Target, a biotin--[acetyl-CoA-carboxylase] ligase from Bacteroidota (possibly one domain of it): METLFMGRNIIFLPRVNSTNSYAIEMLKNVNLAEGTVVHTAEQTNGKGQRGSVWNTEKTSNLTASLVIKPTFLNLKNQHYLYQISALACYDVLAELLDTSQFDIKIKWPNDILVNKQKVAGILIENHVTNSKLSWSVVGIGLNVNQTIFDEGFNASSLKLALGKEVDIDNVLQLLCKHFEKYYLQLKNNKFDQIKAEYLKHFFRLNNWMDFEIEGIVKTMYIAGVSDEGMLWLKDKNDRPYYMDVKQLKWLY

Starting binder, a 67-residue minibinder: NKERIRAVLQNLLNYLKRKVRQLKDDIDGGDGDDDDDDTGLTPEELIEIAEQMIPEVKEDLKQLDQQ

The predicted pose of the binder on its target:
Amino acid sequence: METLFMGRNIIFLPRVNSTNSYAIEMLKNVNLAEGTVVHTAEQTNGKGQRGSVWNTEKTSNLTASLVIKPTFLNLKNQHYLYQISALACYDVLAELLDTSQFDIKIKWPNDILVNKQKVAGILIENHVTNSKLSWSVVGIGLNVNQTIFDEGFNASSLKLALGKEVDIDNVLQLLCKHFEKYYLQLKNNKFDQIKAEYLKHFFRLNNWMDFEIEGIVKTMYIAGVSDEGMLWLKDKNDRPYYMDVKQLKWLY
Amino acid sequence: NKERIRAVLQNLLNYLKRKVRQLKDDIDGGDGDDDDDDTGLTPEELIEIAEQMIPEVKEDLKQLDQQ
Repeated sequence: METLFMGRNIIFLPRVNSTNSYAIEMLKNVNLAEGTVVHTAEQTNGKGQRGSVWNTEKTSNLTASLVIKPTFLNLKNQHYLYQISALACYDVLAELLDTSQFDIKIKWPNDILVNKQKVAGILIENHVTNSKLSWSVVGIGLNVNQTIFDEGFNASSLKLALGKEVDIDNVLQLLCKHFEKYYLQLKNNKFDQIKAEYLKHFFRLNNWMDFEIEGIVKTMYIAGVSDEGMLWLKDKNDRPYYMDVKQLKWLY
Repeated sequence: NKERIRAVLQNLLNYLKRKVRQLKDDIDGGDGDDDDDDTGLTPEELIEIAEQMIPEVKEDLKQLDQQ
């Protein structure tokens, strides 16, 4: 499992507030190599200390930030960073799970589902200088060995799906491999190929769904994503709507 | 920690140079060169990308030494 650069420098932190915040602070002060990965065993994101012996599984996930310098990418196309990140997470899961038994989908814009339960999430933070992407920090959380989730979280993990513990370092290696694959395709201007692959795995594509939009429940057809990365919906009169993530809530 | 960051950048630079040589040798030898990395790119495309990255890493090293 060999990469050109992704994951060749790994910074492991036993515990941190946020791997994204750590990577961003380092980038402000030092010139980190592209492909640097910051990962942690525990991200404390405002939660209390729940490290008791009988509640230890919550720290068994992959929490990583991938440092990239996508200076080649026009700002209008920055949403492709979410598409390639989602595809990388999809490919990690598809390599580890039997896709004839597990339904793996990308829920726009930043969730990956296994049998309609969230297994991975993406948060990308971009730094723009002179109208260029000087660096991006791609935060990825992937539920590997966690088996207990807070009430109301519709979530799962690789361990719950496979019935056995999974090596987190192997998951990180697969993530770096698959992310680099799509990042290199993006650098080689394969935009249509990336979008086509992304849409193959798009949650509920070409189906009607209920959404909450401006406080009103509406049934909308999911037509895809726009060239600008917006969710493309149609109503019952075939009128198009282009939505940002904050404009709607998925009701499924 | 400048010293650790310098070592990482130098190792990456050395690796990229070695990878370019390996890919070129495989193409010229007419054998064994394949897409085992599964990038969806040809060896020629990988060489082009790696060759573009080499000066970027060299610039990163230069800037690190200037801090």

The site joins the target's N-terminal segment, a loop around Val30 to Glu34, and a helical stretch around Leu184 to Asn188. Every structure and binding change here is a computer's prediction, not an experimental observation. Each step makes one substitution in the parent, the best binder so far.

## Step 1: Gln67 to Arg

The binder's last residue, Gln67, grazes target Asn29 and Val30. How does Arg here change affinity?

Prediction: It probably leaves it unchanged. Arg finds no lasting partner, and the parent stays.

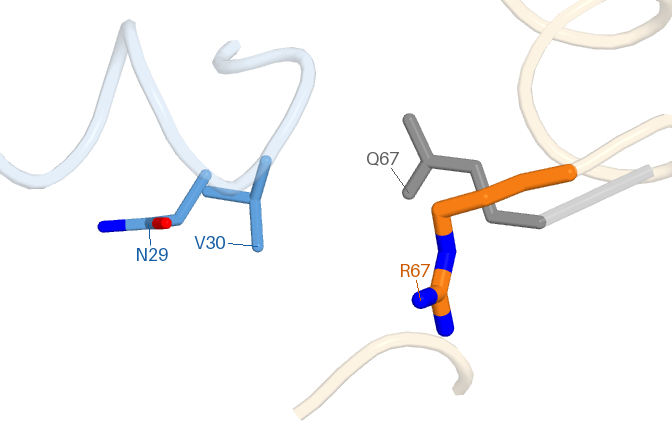
Gln67 to Arg near target Asn29 and Val30, with the old side chain gray, the new one orange and target residues blue. Only one of the repeated predictions is pictured each time, with dashes for its possible hydrogen bonds; the text follows the consensus of the predictions, so the two can differ.

## Step 2: Tyr15 to His

In the binder's first helix, Tyr15 lies against target Leu4 and Arg8, hydrogen bonding to Arg8 and the Thr3 backbone. True or false: His would boost affinity.

Prediction: True, by a large margin, and this becomes the parent. His keeps the Thr3 bond and rests against Leu4 and Arg8. The smaller ring may fit better, though the contacts do not explain so large a gain.

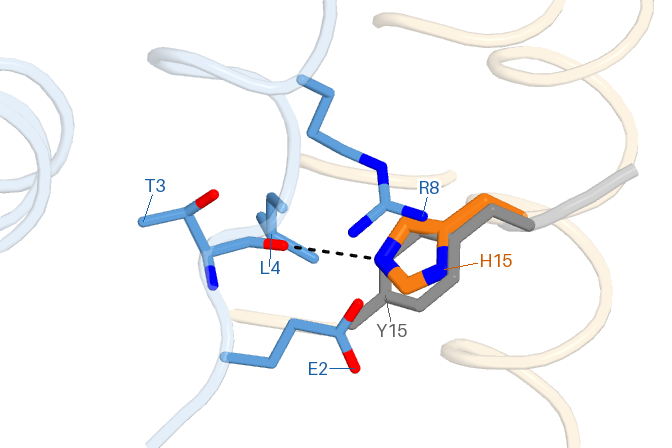
Tyr15 to His beside target Glu2, Thr3, Leu4 and Arg8.

## Step 3: Gln63 to Glu

Gln63, in the binder's second helix, brushes target Asn31. Would the Glu variant be preferred?

Prediction: No; neither binds better. Glu adds a hydrogen bond to Asn31, apparently worth little, and is not kept.

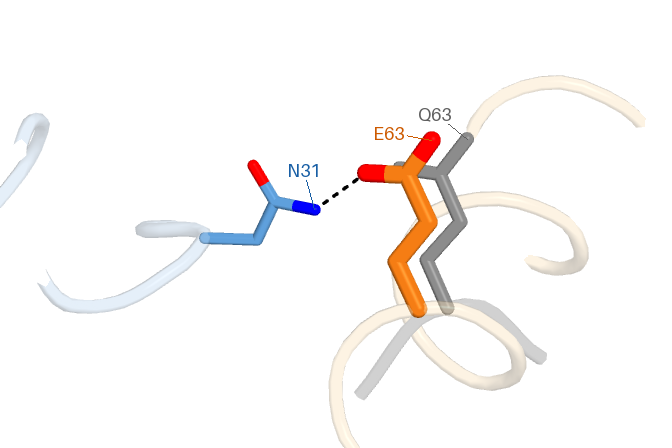
Gln63 to Glu beside target Asn31.

## Step 4: Glu56 to Arg

Binder Glu56, in the second helix, sits near the like charge of target Glu34. Can you tell whether the Arg variant loses or gains affinity?

Prediction: It loses affinity and is dropped. Arg ends up near target Lys187, probably trading one repulsion for another.

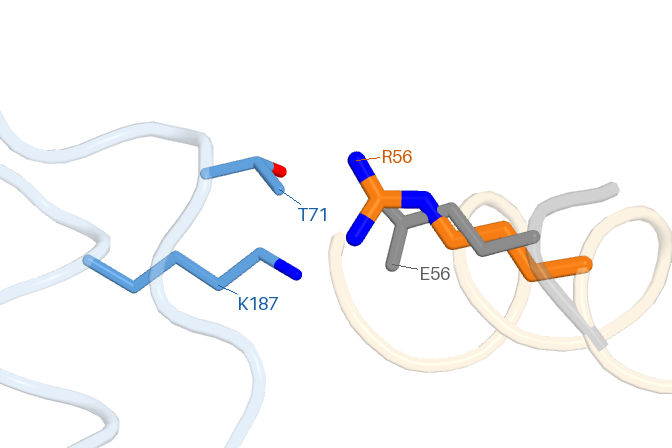
Glu56 to Arg with target Thr71 and Lys187.

## Step 5: Ile49 to Thr

Ile49, in the binder's second helix, leans on target Leu184 and Lys187. Does Thr weaken or strengthen binding?

Prediction: It strengthens binding and joins the parent. Thr gives up Leu184, keeps Lys187 and hydrogen bonds to target Asn188, which binder Glu45 stops doing. A small hydroxyl-bearing side chain seems to suit this partly polar spot.

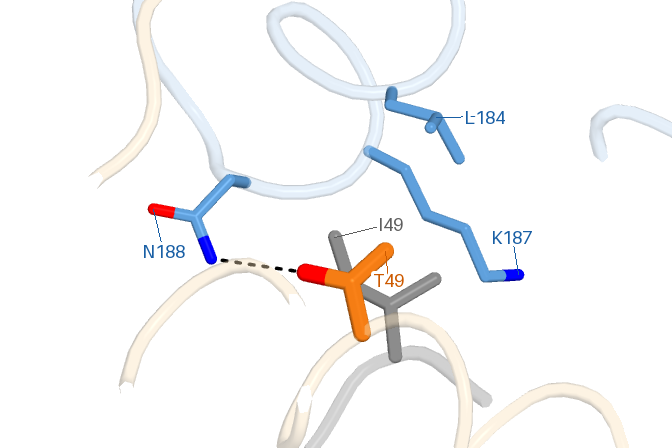
Ile49 to Thr beside target Leu184, Lys187 and Asn188.

## Step 6: Gln52 to Tyr

One turn along, binder Gln52 just reaches target Lys187. How does Tyr change affinity?

Prediction: It probably lowers it sharply, so Gln stays. The ring settles against Lys187, but binder Leu41 loses target Lys190 and binder Glu45 loses target Asn188. The added bulk may displace these neighbors.

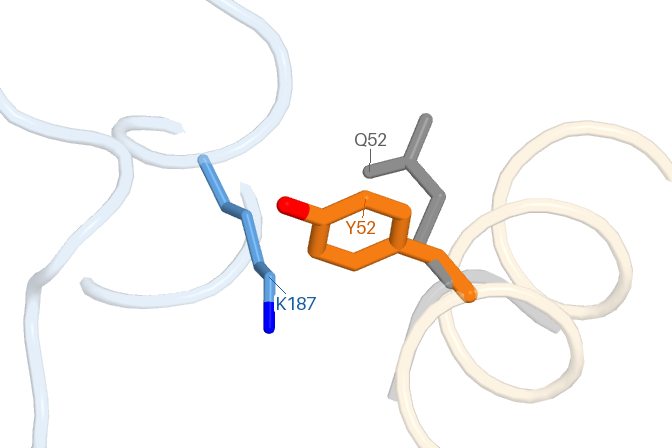
Gln52 to Tyr beside target Lys187.

## Step 7: Glu56 to Lys

In the current parent, binder Glu56 is still near target Glu34 but also forms a salt bridge with target Lys187. True or false: Lys would boost affinity.

Prediction: False; affinity falls steeply, and Glu stays. The bridge gives way to like charges side by side. Together with Arg, this suggests that Lys187 matters more here than Glu34.

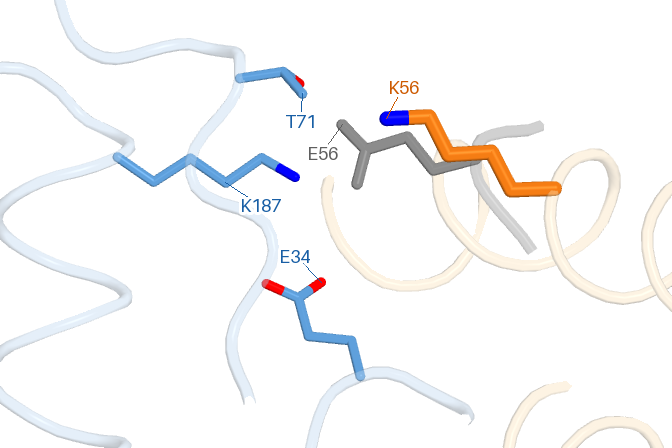
Glu56 to Lys with target Glu34, Thr71 and Lys187.

## Step 8: Asp60 to Glu

Asp60, in the binder's second helix, hydrogen bonds to target Asn31 and pairs with target Lys69. Would the Glu variant be preferred?

Prediction: No; they bind about equally, so Asp stays. The longer acid loses the Asn31 bonds but keeps the salt bridge, perhaps the more useful contact.

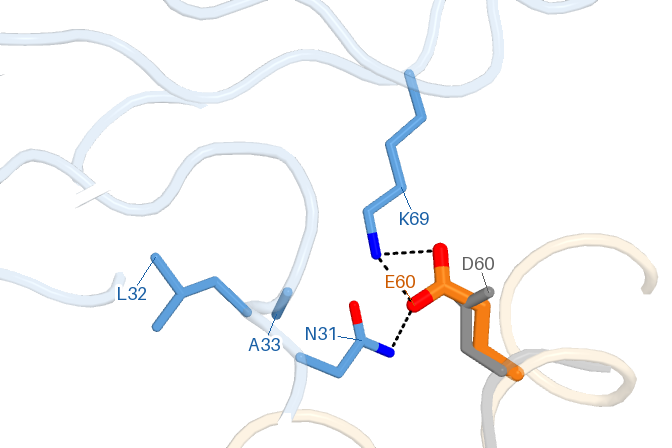
Asp60 to Glu with target Asn31, Leu32, Ala33 and Lys69.

## Step 9: His15 to Glu

Binder His15 now touches target Glu2, Leu4 and Arg8, with hydrogen bonds to Arg8 and the Thr3 backbone. Would you say the Glu variant loses or gains affinity?

Prediction: It loses affinity, and His remains. Glu only skims Leu4 and Arg8. Its charge could complement Arg8, but apparently cannot replace the ring's packing and hydrogen bonds.

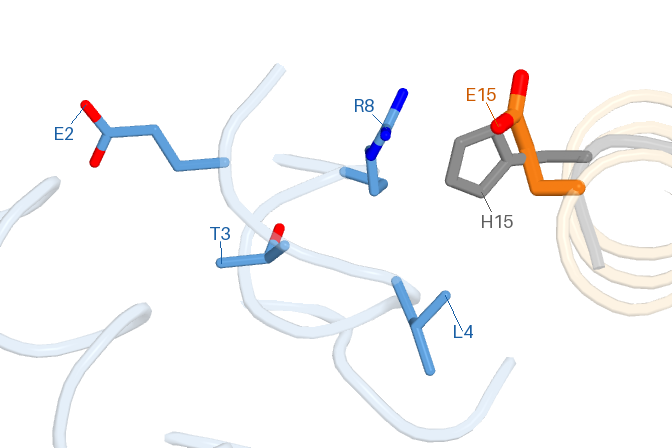
His15 to Glu beside target Glu2, Thr3, Leu4 and Arg8.

## Step 10: Asp38 to Gln

Asp38, in the loop between the binder's helices, makes glancing contact with target Lys181. Does Gln weaken or strengthen binding?

Prediction: Neither; binding holds steady and the parent stands. Gln merely brushes target Glu2 and Lys181, so the position seems peripheral.

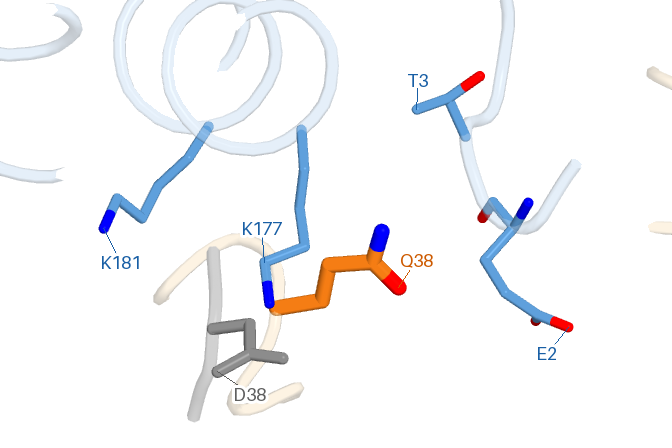
Asp38 to Gln with target Glu2, Thr3, Lys177 and Lys181.

## Step 11: Glu45 to Gln

Early in the binder's second helix, Glu45 rests against target Asn188 and forms a salt bridge with target Lys190. How does Gln change affinity?

Prediction: It probably lowers it greatly, so Glu stays. Gln scarcely reaches either partner, and binder Leu41 loses target Gln185 and Lys190. Since the shape hardly changes, the charge likely anchors this region.

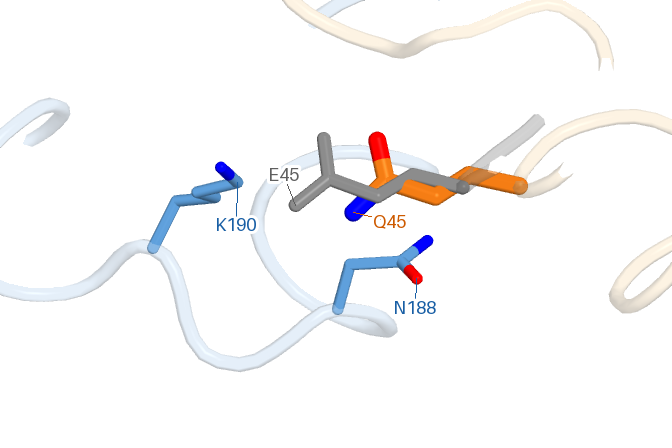
Glu45 to Gln beside target Asn188 and Lys190.

## Step 12: Leu41 to Tyr

Leu41, in the binder's loop, nestles among target Leu184, Gln185, Asn188 and Lys190. True or false: Tyr would boost affinity.

Prediction: False; affinity drops a long way, and Leu remains. Tyr lies against Lys181 and Leu184 instead. Despite some new contacts elsewhere, binder Thr49 loses its hydrogen bond and binder Glu56 its salt bridge. The ring is probably too big for the niche.

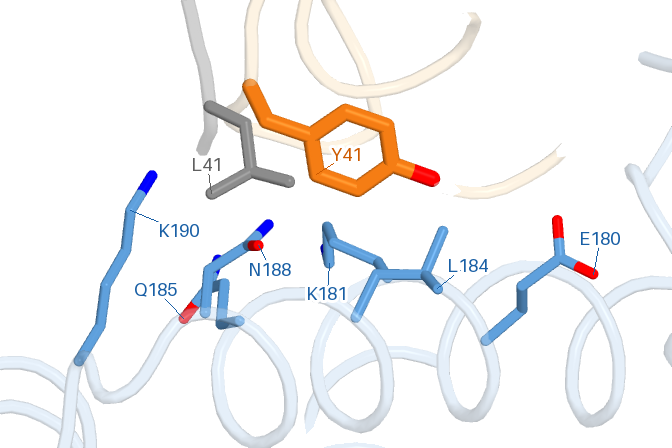
Leu41 to Tyr with target Glu180, Lys181, Leu184, Gln185, Asn188 and Lys190.

## Step 13: Ile5 to Trp

Ile5, in the binder's first helix, contacts target Val30. Would the Trp variant be preferred?

Prediction: No; neither binds better, so Ile stays. Trp spreads across target Ile11, Met26, Val30 and Leu32, and it is unclear why this brings no benefit.

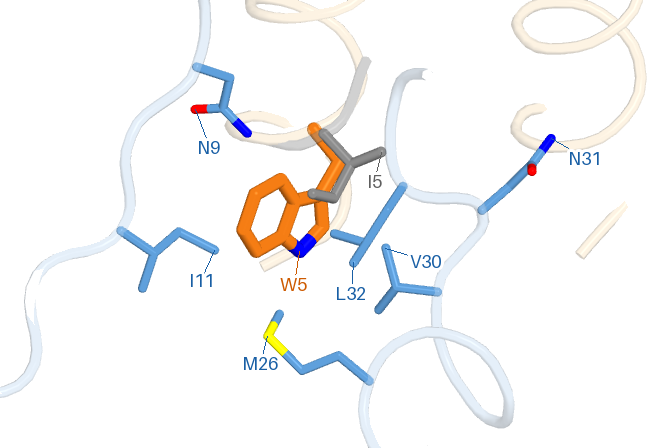
Ile5 to Trp with target Asn9, Ile11, Met26, Val30, Asn31 and Leu32.

## Step 14: Met53 to Phe

Midway along the binder's second helix, Met53 meets target Phe5 and Lys187. Can you tell whether the Phe variant loses or gains affinity?

Prediction: It gains affinity and becomes the parent. Phe keeps both partners and adds target Tyr183 and Leu184, while binder Thr49, Ala50 and Gln52 pick up contacts. The ring likely fills this hydrophobic patch more completely.

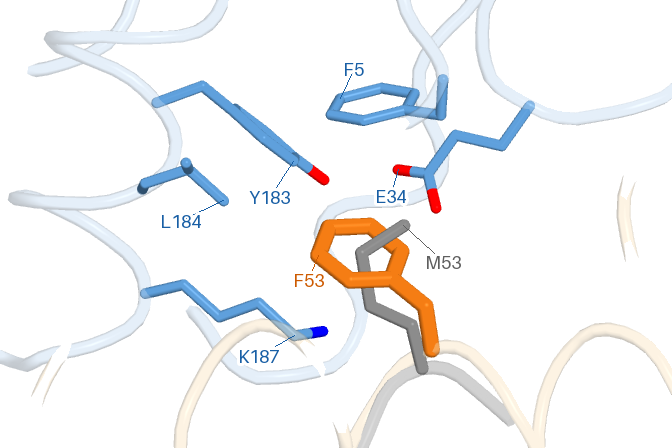
Met53 to Phe with target Phe5, Glu34, Tyr183, Leu184 and Lys187.

## Step 15: Asp60 to Glu

With Phe53 in place, binder Asp60 still engages target Asn31 and Lys69. Does Glu now weaken or strengthen binding?

Prediction: Neither, and Asp stays. Again Glu keeps the Lys69 salt bridge, suggesting that either acid serves.

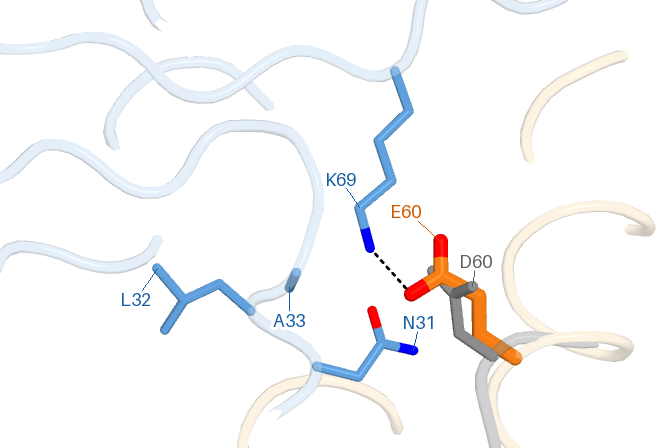
Asp60 to Glu near target Asn31, Leu32, Ala33 and Lys69.

## Step 16: Ile5 to Glu

Binder Ile5 still rests on target Val30. How does Glu change affinity?

Prediction: It probably leaves it about level, and the parent stands. Glu only grazes target Val30 and Asn31. With Trp also neutral, this position seems to contribute little.

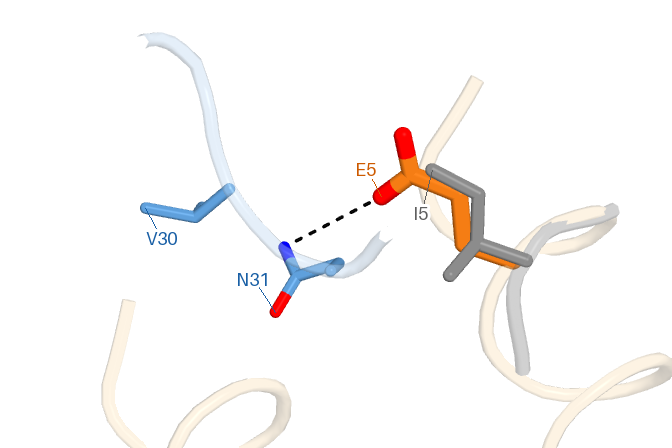
Ile5 to Glu beside target Val30 and Asn31.

## Step 17: Leu64 to Val

Leu64, late in the binder's second helix, has no consistent target contact. True or false: Val would boost affinity.

Prediction: False; affinity stays level, and Leu is kept. Val only brushes target Asn31, probably too lightly to matter.

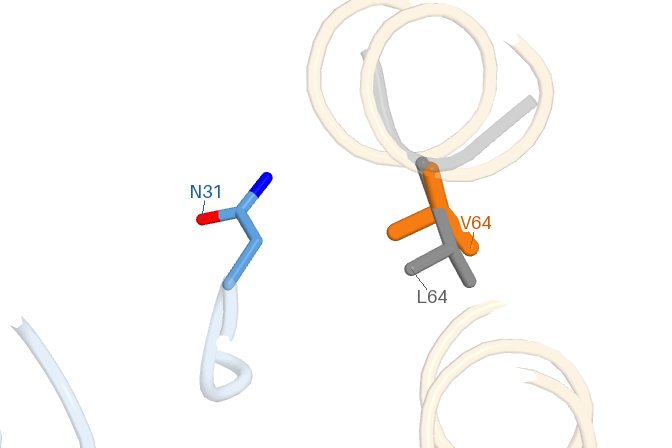
Leu64 to Val near target Asn31.

## What the predictions favor

The best design carries Tyr15 to His, Ile49 to Thr and Met53 to Phe. It is predicted to bind far better than the start, with a confidently modelled interface.

Final binder: NKERIRAVLQNLLNHLKRKVRQLKDDIDGGDGDDDDDDTGLTPEELIETAEQFIPEVKEDLKQLDQQ

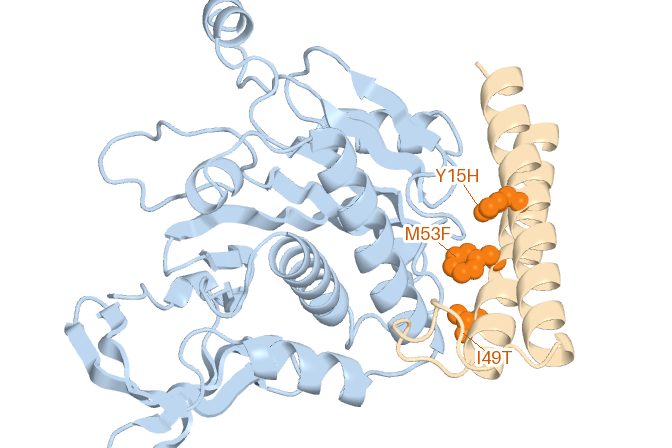
The whole final complex, with the target pale blue, the binder pale orange and the changed side chains as orange spheres.

The predictions favor a compact, hydrogen-bonding ring at binder position 15, against target Thr3, Leu4 and Arg8. They favor Phe at 53, against target Phe5, Tyr183 and Leu184, with Leu at 41 and a small polar Thr at 49 beside target Asn188. Acids suit the target's lysines: binder Glu45 for Lys190, Glu56 for Lys187, and Asp or Glu at 60 for Lys69. Binder Leu12, Leu16 and Lys19 also cover target Phe5 and Leu4, but go untested.

The changes to avoid, according to the predictions, are a positive charge at binder position 56, loss of the charge at 45, Glu at 15, and a bulky Tyr at 41 or 52. The substitutions tried at 5, 38, 63, 64 and 67 make little predicted difference, even when they add contacts.